User: The target is the bacterial DNA damage-inducible protein YebG: MAVEVKYVVVRNGEEKMTFASKKEADAYDKMLDLADNLGEWLQQAPLALDEEQRDTLSFFLAEHKEMLTHILRGGAPQQADAKAAKPKGEKKAAAKAEGASEKQAA
The starting binder is a nanobody: QVQLVESGGGLVQAGGSLRLSCAASGFTDPPFLMRWYRQAPGKEREWVAAIDVDDGSTYYADSVKGRFTISRDNAKNTVYLQMNSLKPEDTAVYYCNVLAYISRGLAISYWGQGTQVTVSA

Folding the sequences together gives this model.
Amino acid sequence: MAVEVKYVVVRNGEEKMTFASKKEADAYDKMLDLADNLGEWLQQAPLALDEEQRDTLSFFLAEHKEMLTHILRGGAPQQADAKAAKPKGEKKAAAKAEGASEKQAA
Amino acid sequence: QVQLVESGGGLVQAGGSLRLSCAASGFTDPPFLMRWYRQAPGKEREWVAAIDVDDGSTYYADSVKGRFTISRDNAKNTVYLQMNSLKPEDTAVYYCNVLAYISRGLAISYWGQGTQVTVSA
């Protein structure tokens, strides 16, 4: 009878994070898009980053975009107690290692 | 008002078979993935099987490969789980799960109420 509803952020057929709230899912979805854009741009950086290191840095910058913006406008970085929003989703609720549909390499 | 109604659970002796059904209705966006999960007492919910709505590809957890078969009836919008050679460790509440995209990177995950399967030694 009752149907439980969750909101799932999906990338390349993989369920990345599940939220009870659409607002939180939308925010996480947009943060991942920003991280992807930053990662693509960081390929031009004169650093020997492997893919994992670049993804980690990209995600950090996206997660802390408000501090990044502050610094870009000439502000000094504040202590790491800035209000970077951590998502409240459940990573384990997704079938990470199991068959996501169109991305299952069967 | 999406509805998922599971049925077909019950008590069966080891080595026996059961067929679970999940009738899905009320979707405004078409589903793309239909799955079965199960949760044994004191354990976390685990994935069992999945079927891709578009191409019909099927996927199984290692613990059920060769014993369980997932299938779908497009005309009735119903997904099935045929469970053969049942073992006591298959005892669990079985949940139907359906994913439907609402945008390119965002999907809704719908969960049914579950149906009890008990396999006696």
Where do they meet?

Expert: Numbering each chain sequentially, the binder's CDR3 and adjoining framework pair backbone to backbone with a target strand, at E4, K6, V8 and V10. Alongside lies a target helix bearing K22, A25, D26 and D29. Binder R35 forms a salt bridge with target E15, and other binder residues touch the target's C-terminal tail. All structures and binding effects here come from prediction, not laboratory measurement.

User: Each round tests replacements on the incumbent, the best binder so far. First comes L106Y. Binder L106 packs against target V9 and A25. What happens?

Expert: The predicted effect is strongly negative, and no reliable pose emerges. The space between strand and helix may be too tight for a tyrosine ring.

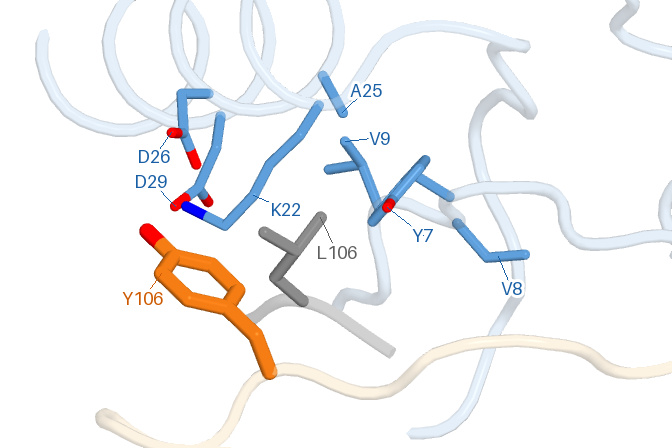
L106Y overlaid on the incumbent's pose near target V9 and A25, with the old side chain gray, the new one orange and target residues blue. Only one of the repeated predictions is pictured each time, with dashes for its possible hydrogen bonds; the description keeps to bonds found in a majority of the models.

User: What about L33K? This CDR1 leucine rests against target S101.

Expert: It is a better predicted binder and becomes the incumbent. The lysine hydrogen-bonds to target S101 and lies against G99, so a flexible, polar side chain probably suits this polar tail.

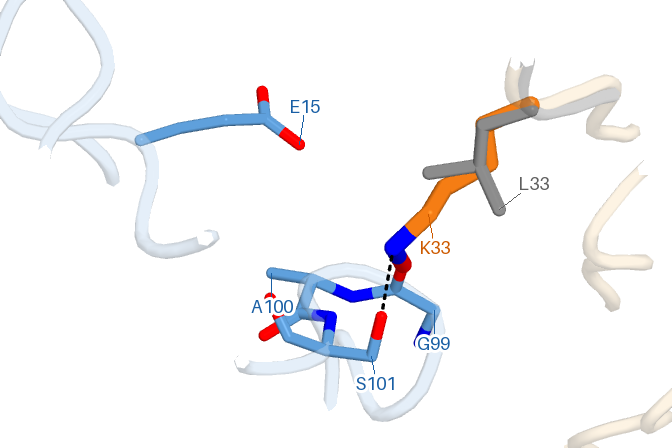
L33K with target G99, A100 and S101.

User: Next is G105F+A107V+I108Y. Binder G105 and A107 make backbone hydrogen bonds to target V10 and V8, respectively, and I108 contacts V5 and Y7.

Expert: The combination is predicted to destabilize the complex greatly, leaving its arrangement uncertain. Added bulk may obstruct strand pairing, but no single replacement can be blamed.

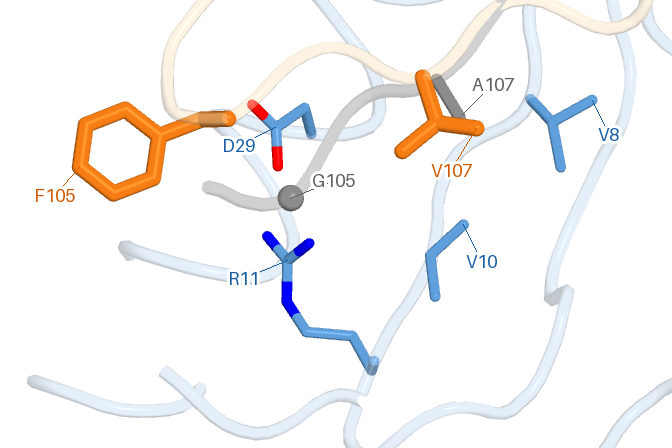
G105F and A107V overlaid on the incumbent's pose near target V8, V10 and D29.

User: And K33Y, where the lysine touches target G99 and S101?

Expert: That is predicted to be harmful, so K33 stays. Tyrosine finds no lasting partner, although binder L99 gains contact with target E15. The stiffer ring probably cannot reproduce lysine's hydrogen bond.

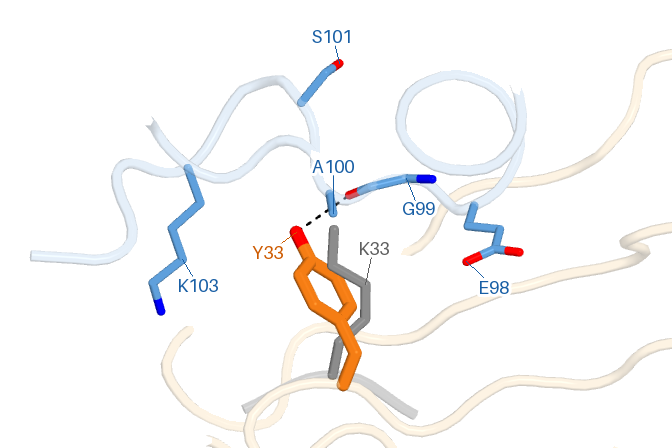
K33Y with target G99, A100 and S101.

User: How does Y101S fare? The binder's tyrosine leans on target V10.

Expert: It is predicted to be harmless, and the incumbent stands. Serine touches target A105 instead, binder R35 and Y37 engage target E98, and binder I108 leaves target V5. The ring seems dispensable, or the new contacts compensate.

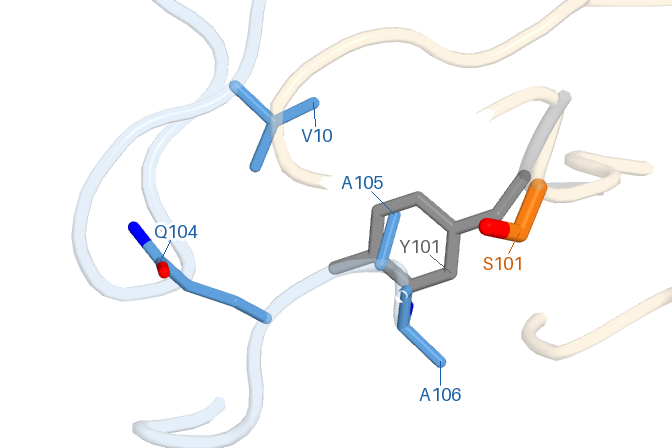
Y101S with target V10 and A105.

User: Now I102L+R104P+G105S. Binder I102 grazes target Y7 and K22, R104 forms a salt bridge with D33, and G105 pairs with the V10 backbone.

Expert: The predicted effect is positive, and all three enter the incumbent. The pose shifts, with binder L106 trading target A25 for K22. Binder L102 brushes target K22, and P104 brushes V10, giving up the salt bridge. Binder S105 keeps the backbone bond and adds a hydrogen bond to target D29. That bond could help, as could proline stiffening the loop, but this round cannot separate them.

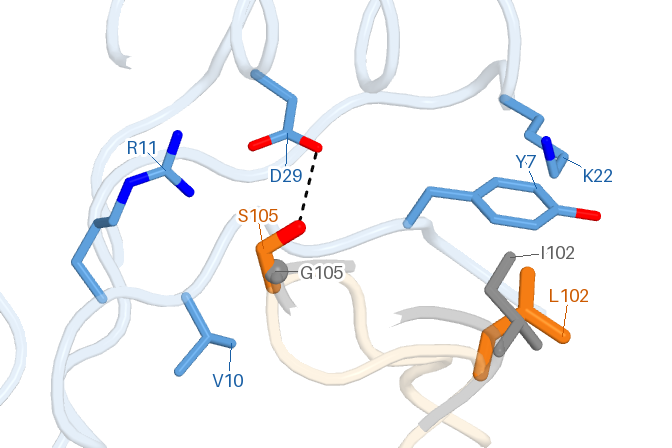
G105S and I102L with target V10, K22 and D29.

User: What does L106D do, with the leucine now against target V9 and K22?

Expert: It gives a far poorer predicted binder, with no dependable pose. Despite the nearby target lysine, putting a charge into a greasy contact is probably costly.

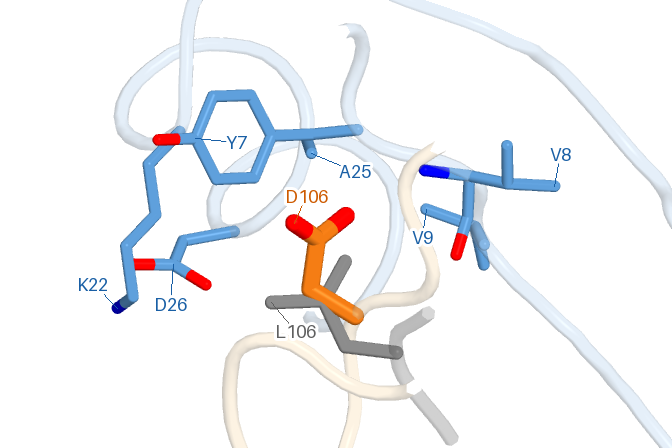
L106D overlaid on the incumbent's pose near target Y7, V9 and K22.

User: And D52E? This CDR2 aspartate has no consistent target partner.

Expert: The predicted effect is neutral, and D52 remains. Glutamate finds no partner either, apparently being too far from the target.

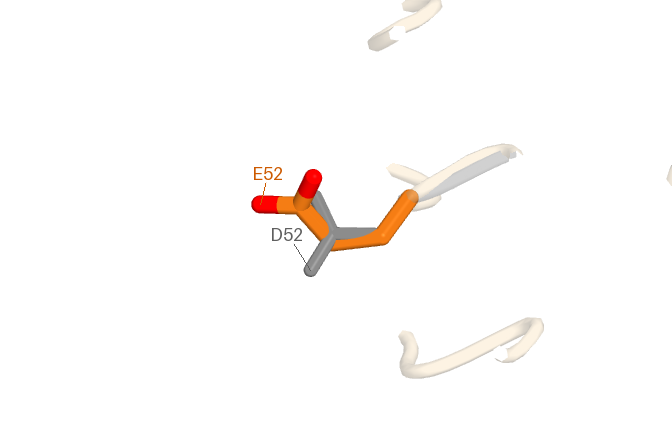
D52E with the old binder overlaid on the new pose and no target residue close enough to draw.

User: Consider R35K+S105M+S109G. Binder R35 bridges to target E15, S105 bonds to V10 and D29, and S109 pairs with and rests on K6.

Expert: Together they are predicted to be very harmful, and the binder has no convincing placement. Lysine shortens the reach, methionine removes a hydroxyl, and glycine may loosen the strand. Any of these could contribute.

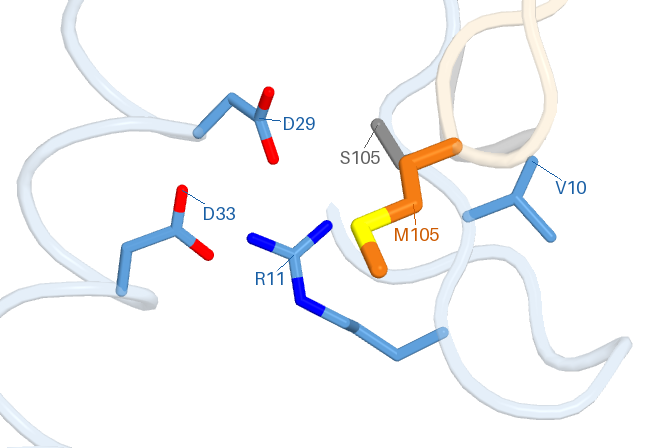
S105M with target V10, R11 and D29.

User: What about S105Y alone, at the serine bonded to target V10 and D29?

Expert: The predicted effect is negative, so serine stays. Tyrosine retains the backbone bond and meets target R11 but loses D29, while binder Q113 leaves target M1. A small hydroxyl side chain seems better placed to reach the aspartate.

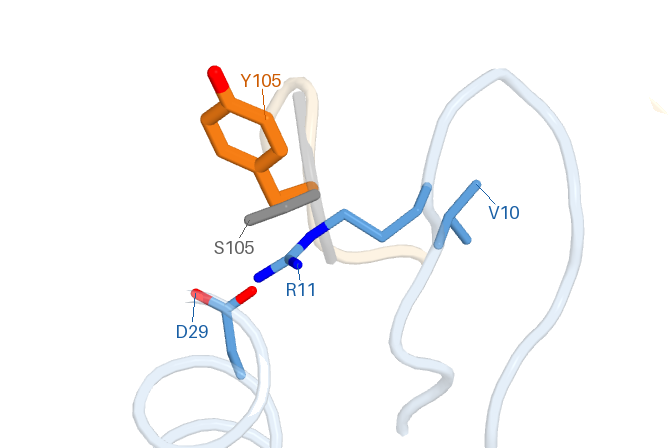
S105Y with target V10, R11 and D29.

User: Next, Y59Q. This CDR2 tyrosine has no stable contact in the incumbent.

Expert: It is predicted to be harmless but is not adopted. Glutamine touches target G99 and A100 and hydrogen-bonds to the latter's backbone. The tail may be too mobile for those contacts to add much.

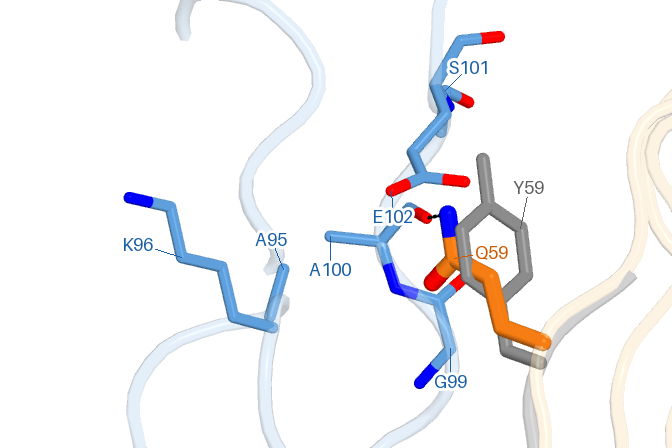
Y59Q with target G99 and A100.

User: And S103R? This CDR3 serine also lacks a regular partner.

Expert: It is predicted to stabilize the complex and joins the incumbent. Arginine forms salt bridges with target D26 and D29, and binder L106 gains contact with target Y7. Reaching both acids probably outweighs repulsion from nearby target K22.

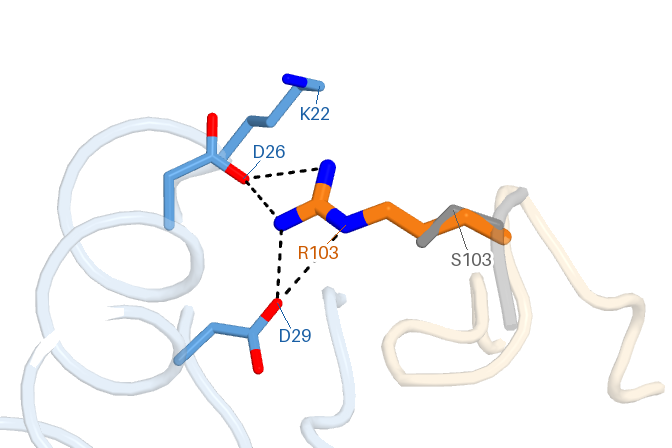
S103R with target K22, D26 and D29.

User: What happens with L99K? Binder L99 only skims target V8 and E15.

Expert: The result is a much poorer predicted binder. Lysine makes salt bridges with target E15 and E98, but the pose moves. Binder R35 loses target E15, Y101 loses V10, and I108 loses V5. The lysine may compete with R35 and pull the interface out of position.

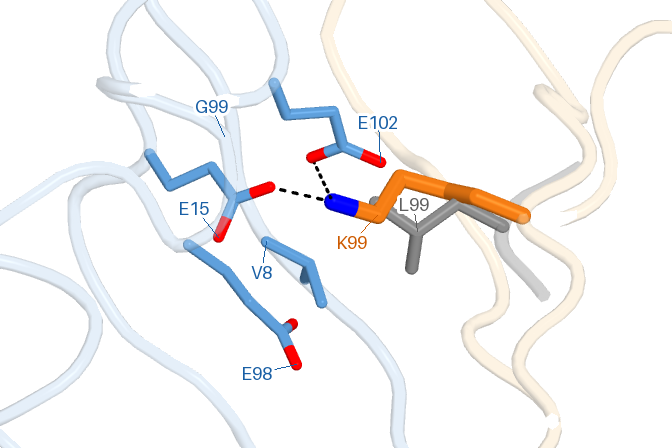
L99K with target V8, E15 and E98.

User: How about Y59P, at the tyrosine with no firm contact?

Expert: Predicted binding is essentially unchanged, and Y59 stays. Proline touches target A106 at the tail's tip, suggesting a peripheral position that tolerates varied side chains.

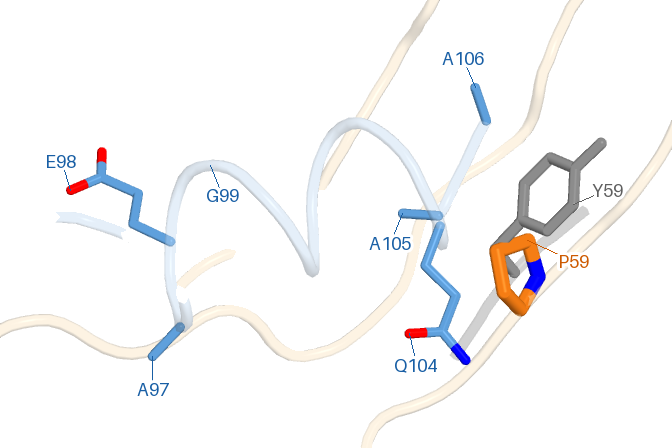
Y59P with target Q104, A105 and A106.

User: Now P104F+S105H+I108N. Binder P104 brushes target V10, S105 bonds to V10 and D29, and I108 sits against V5 and Y7.

Expert: The predicted effect is severely negative, with no trustworthy pose. Losing proline's rigidity, serine's hydroxyl or isoleucine's hydrophobic surface could each matter, but their shares are unknown.

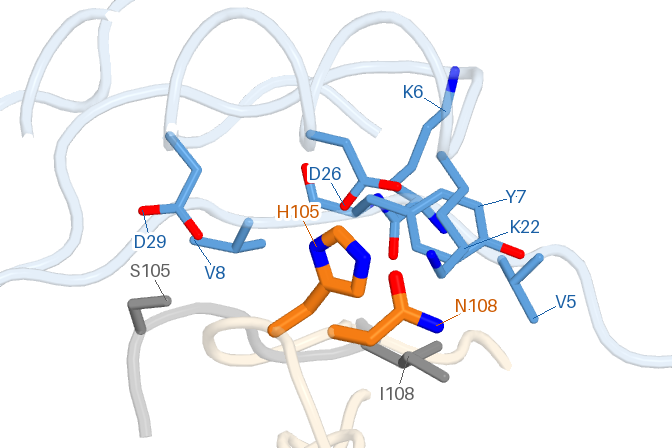
S105H and I108N overlaid on the incumbent's pose near target V5, Y7 and D29.

User: And A107M, where alanine pairs with the backbone of target V8?

Expert: This is predicted to be harmless, leaving the incumbent in place. Methionine keeps that bond and spreads over target V8, V10 and E15, perhaps offsetting the loss of the same three contacts that L99K breaks. Those losses alone therefore do not explain the L99K outcome.

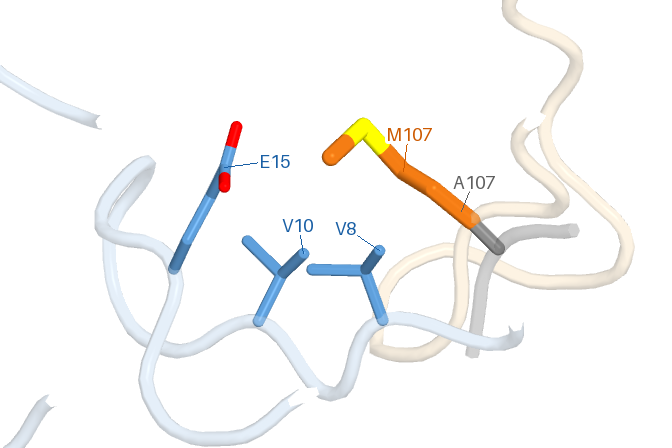
A107M with target V8, V10 and E15.

User: What does S105T do to the serine's bonds with target V10 and D29?

Expert: The predicted effect is neutral, and S105 is retained. Threonine preserves both bonds and also touches target R11, supporting the idea that a small hydroxyl side chain fits here.

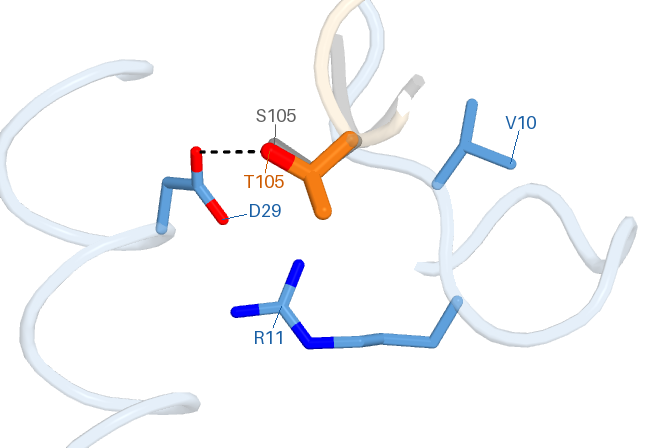
S105T with target V10, R11 and D29.

User: And L106W? The leucine now contacts target Y7, V9 and K22.

Expert: It is predicted to destabilize the complex severely, and no clear pose forms. Together with tyrosine and aspartate, this suggests a site that needs both modest size and hydrophobicity.

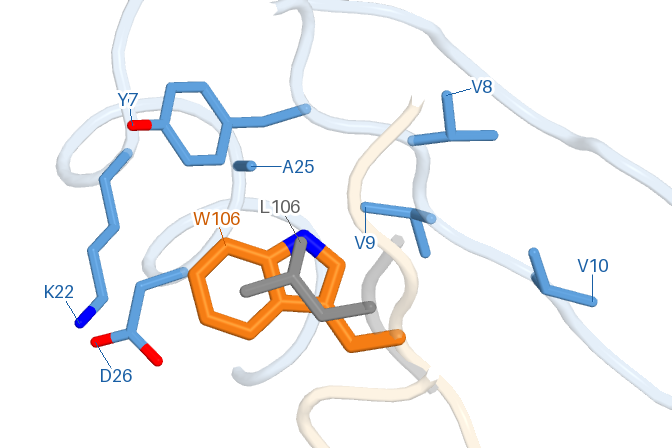
L106W overlaid on the incumbent's pose near target Y7, V9 and K22.

User: Which design comes out best?

Expert: The one carrying L33K+I102L+S103R+R104P+G105S is a far better predicted binder than the start, with a confidently modelled interface: QVQLVESGGGLVQAGGSLRLSCAASGFTDPPFKMRWYRQAPGKEREWVAAIDVDDGSTYYADSVKGRFTISRDNAKNTVYLQMNSLKPEDTAVYYCNVLAYLRPSLAISYWGQGTQVTVSA

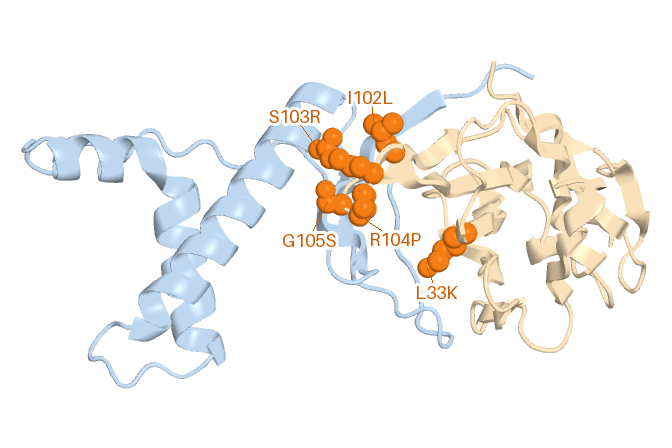
The final complex, with the target pale blue, the binder pale orange and side chains that differ from the start as orange spheres.

User: What does this target want from a binder?

Expert: The predictions favor a strand that pairs with target V10, V8, K6 and E4 through binder positions 105, 107, 109 and 111. They favor leucine at 106, against target Y7, V9 and K22, and serine or threonine at 105 and arginine at 103 to engage the helix's aspartates. The best design also keeps binder I108 on target V5 and Y7 and binder R35 on target E15, though neither is changed alone.

Lysine is preferred at binder position 33, although its tail contacts do not persist in the final model. Positions 52, 59, 101 and 107 tolerate the replacements tried, without predicted gain. The predictions disfavor large aromatics or aspartate at 106, tyrosine at 33 or 105, and lysine at 99, even though it makes new salt bridges.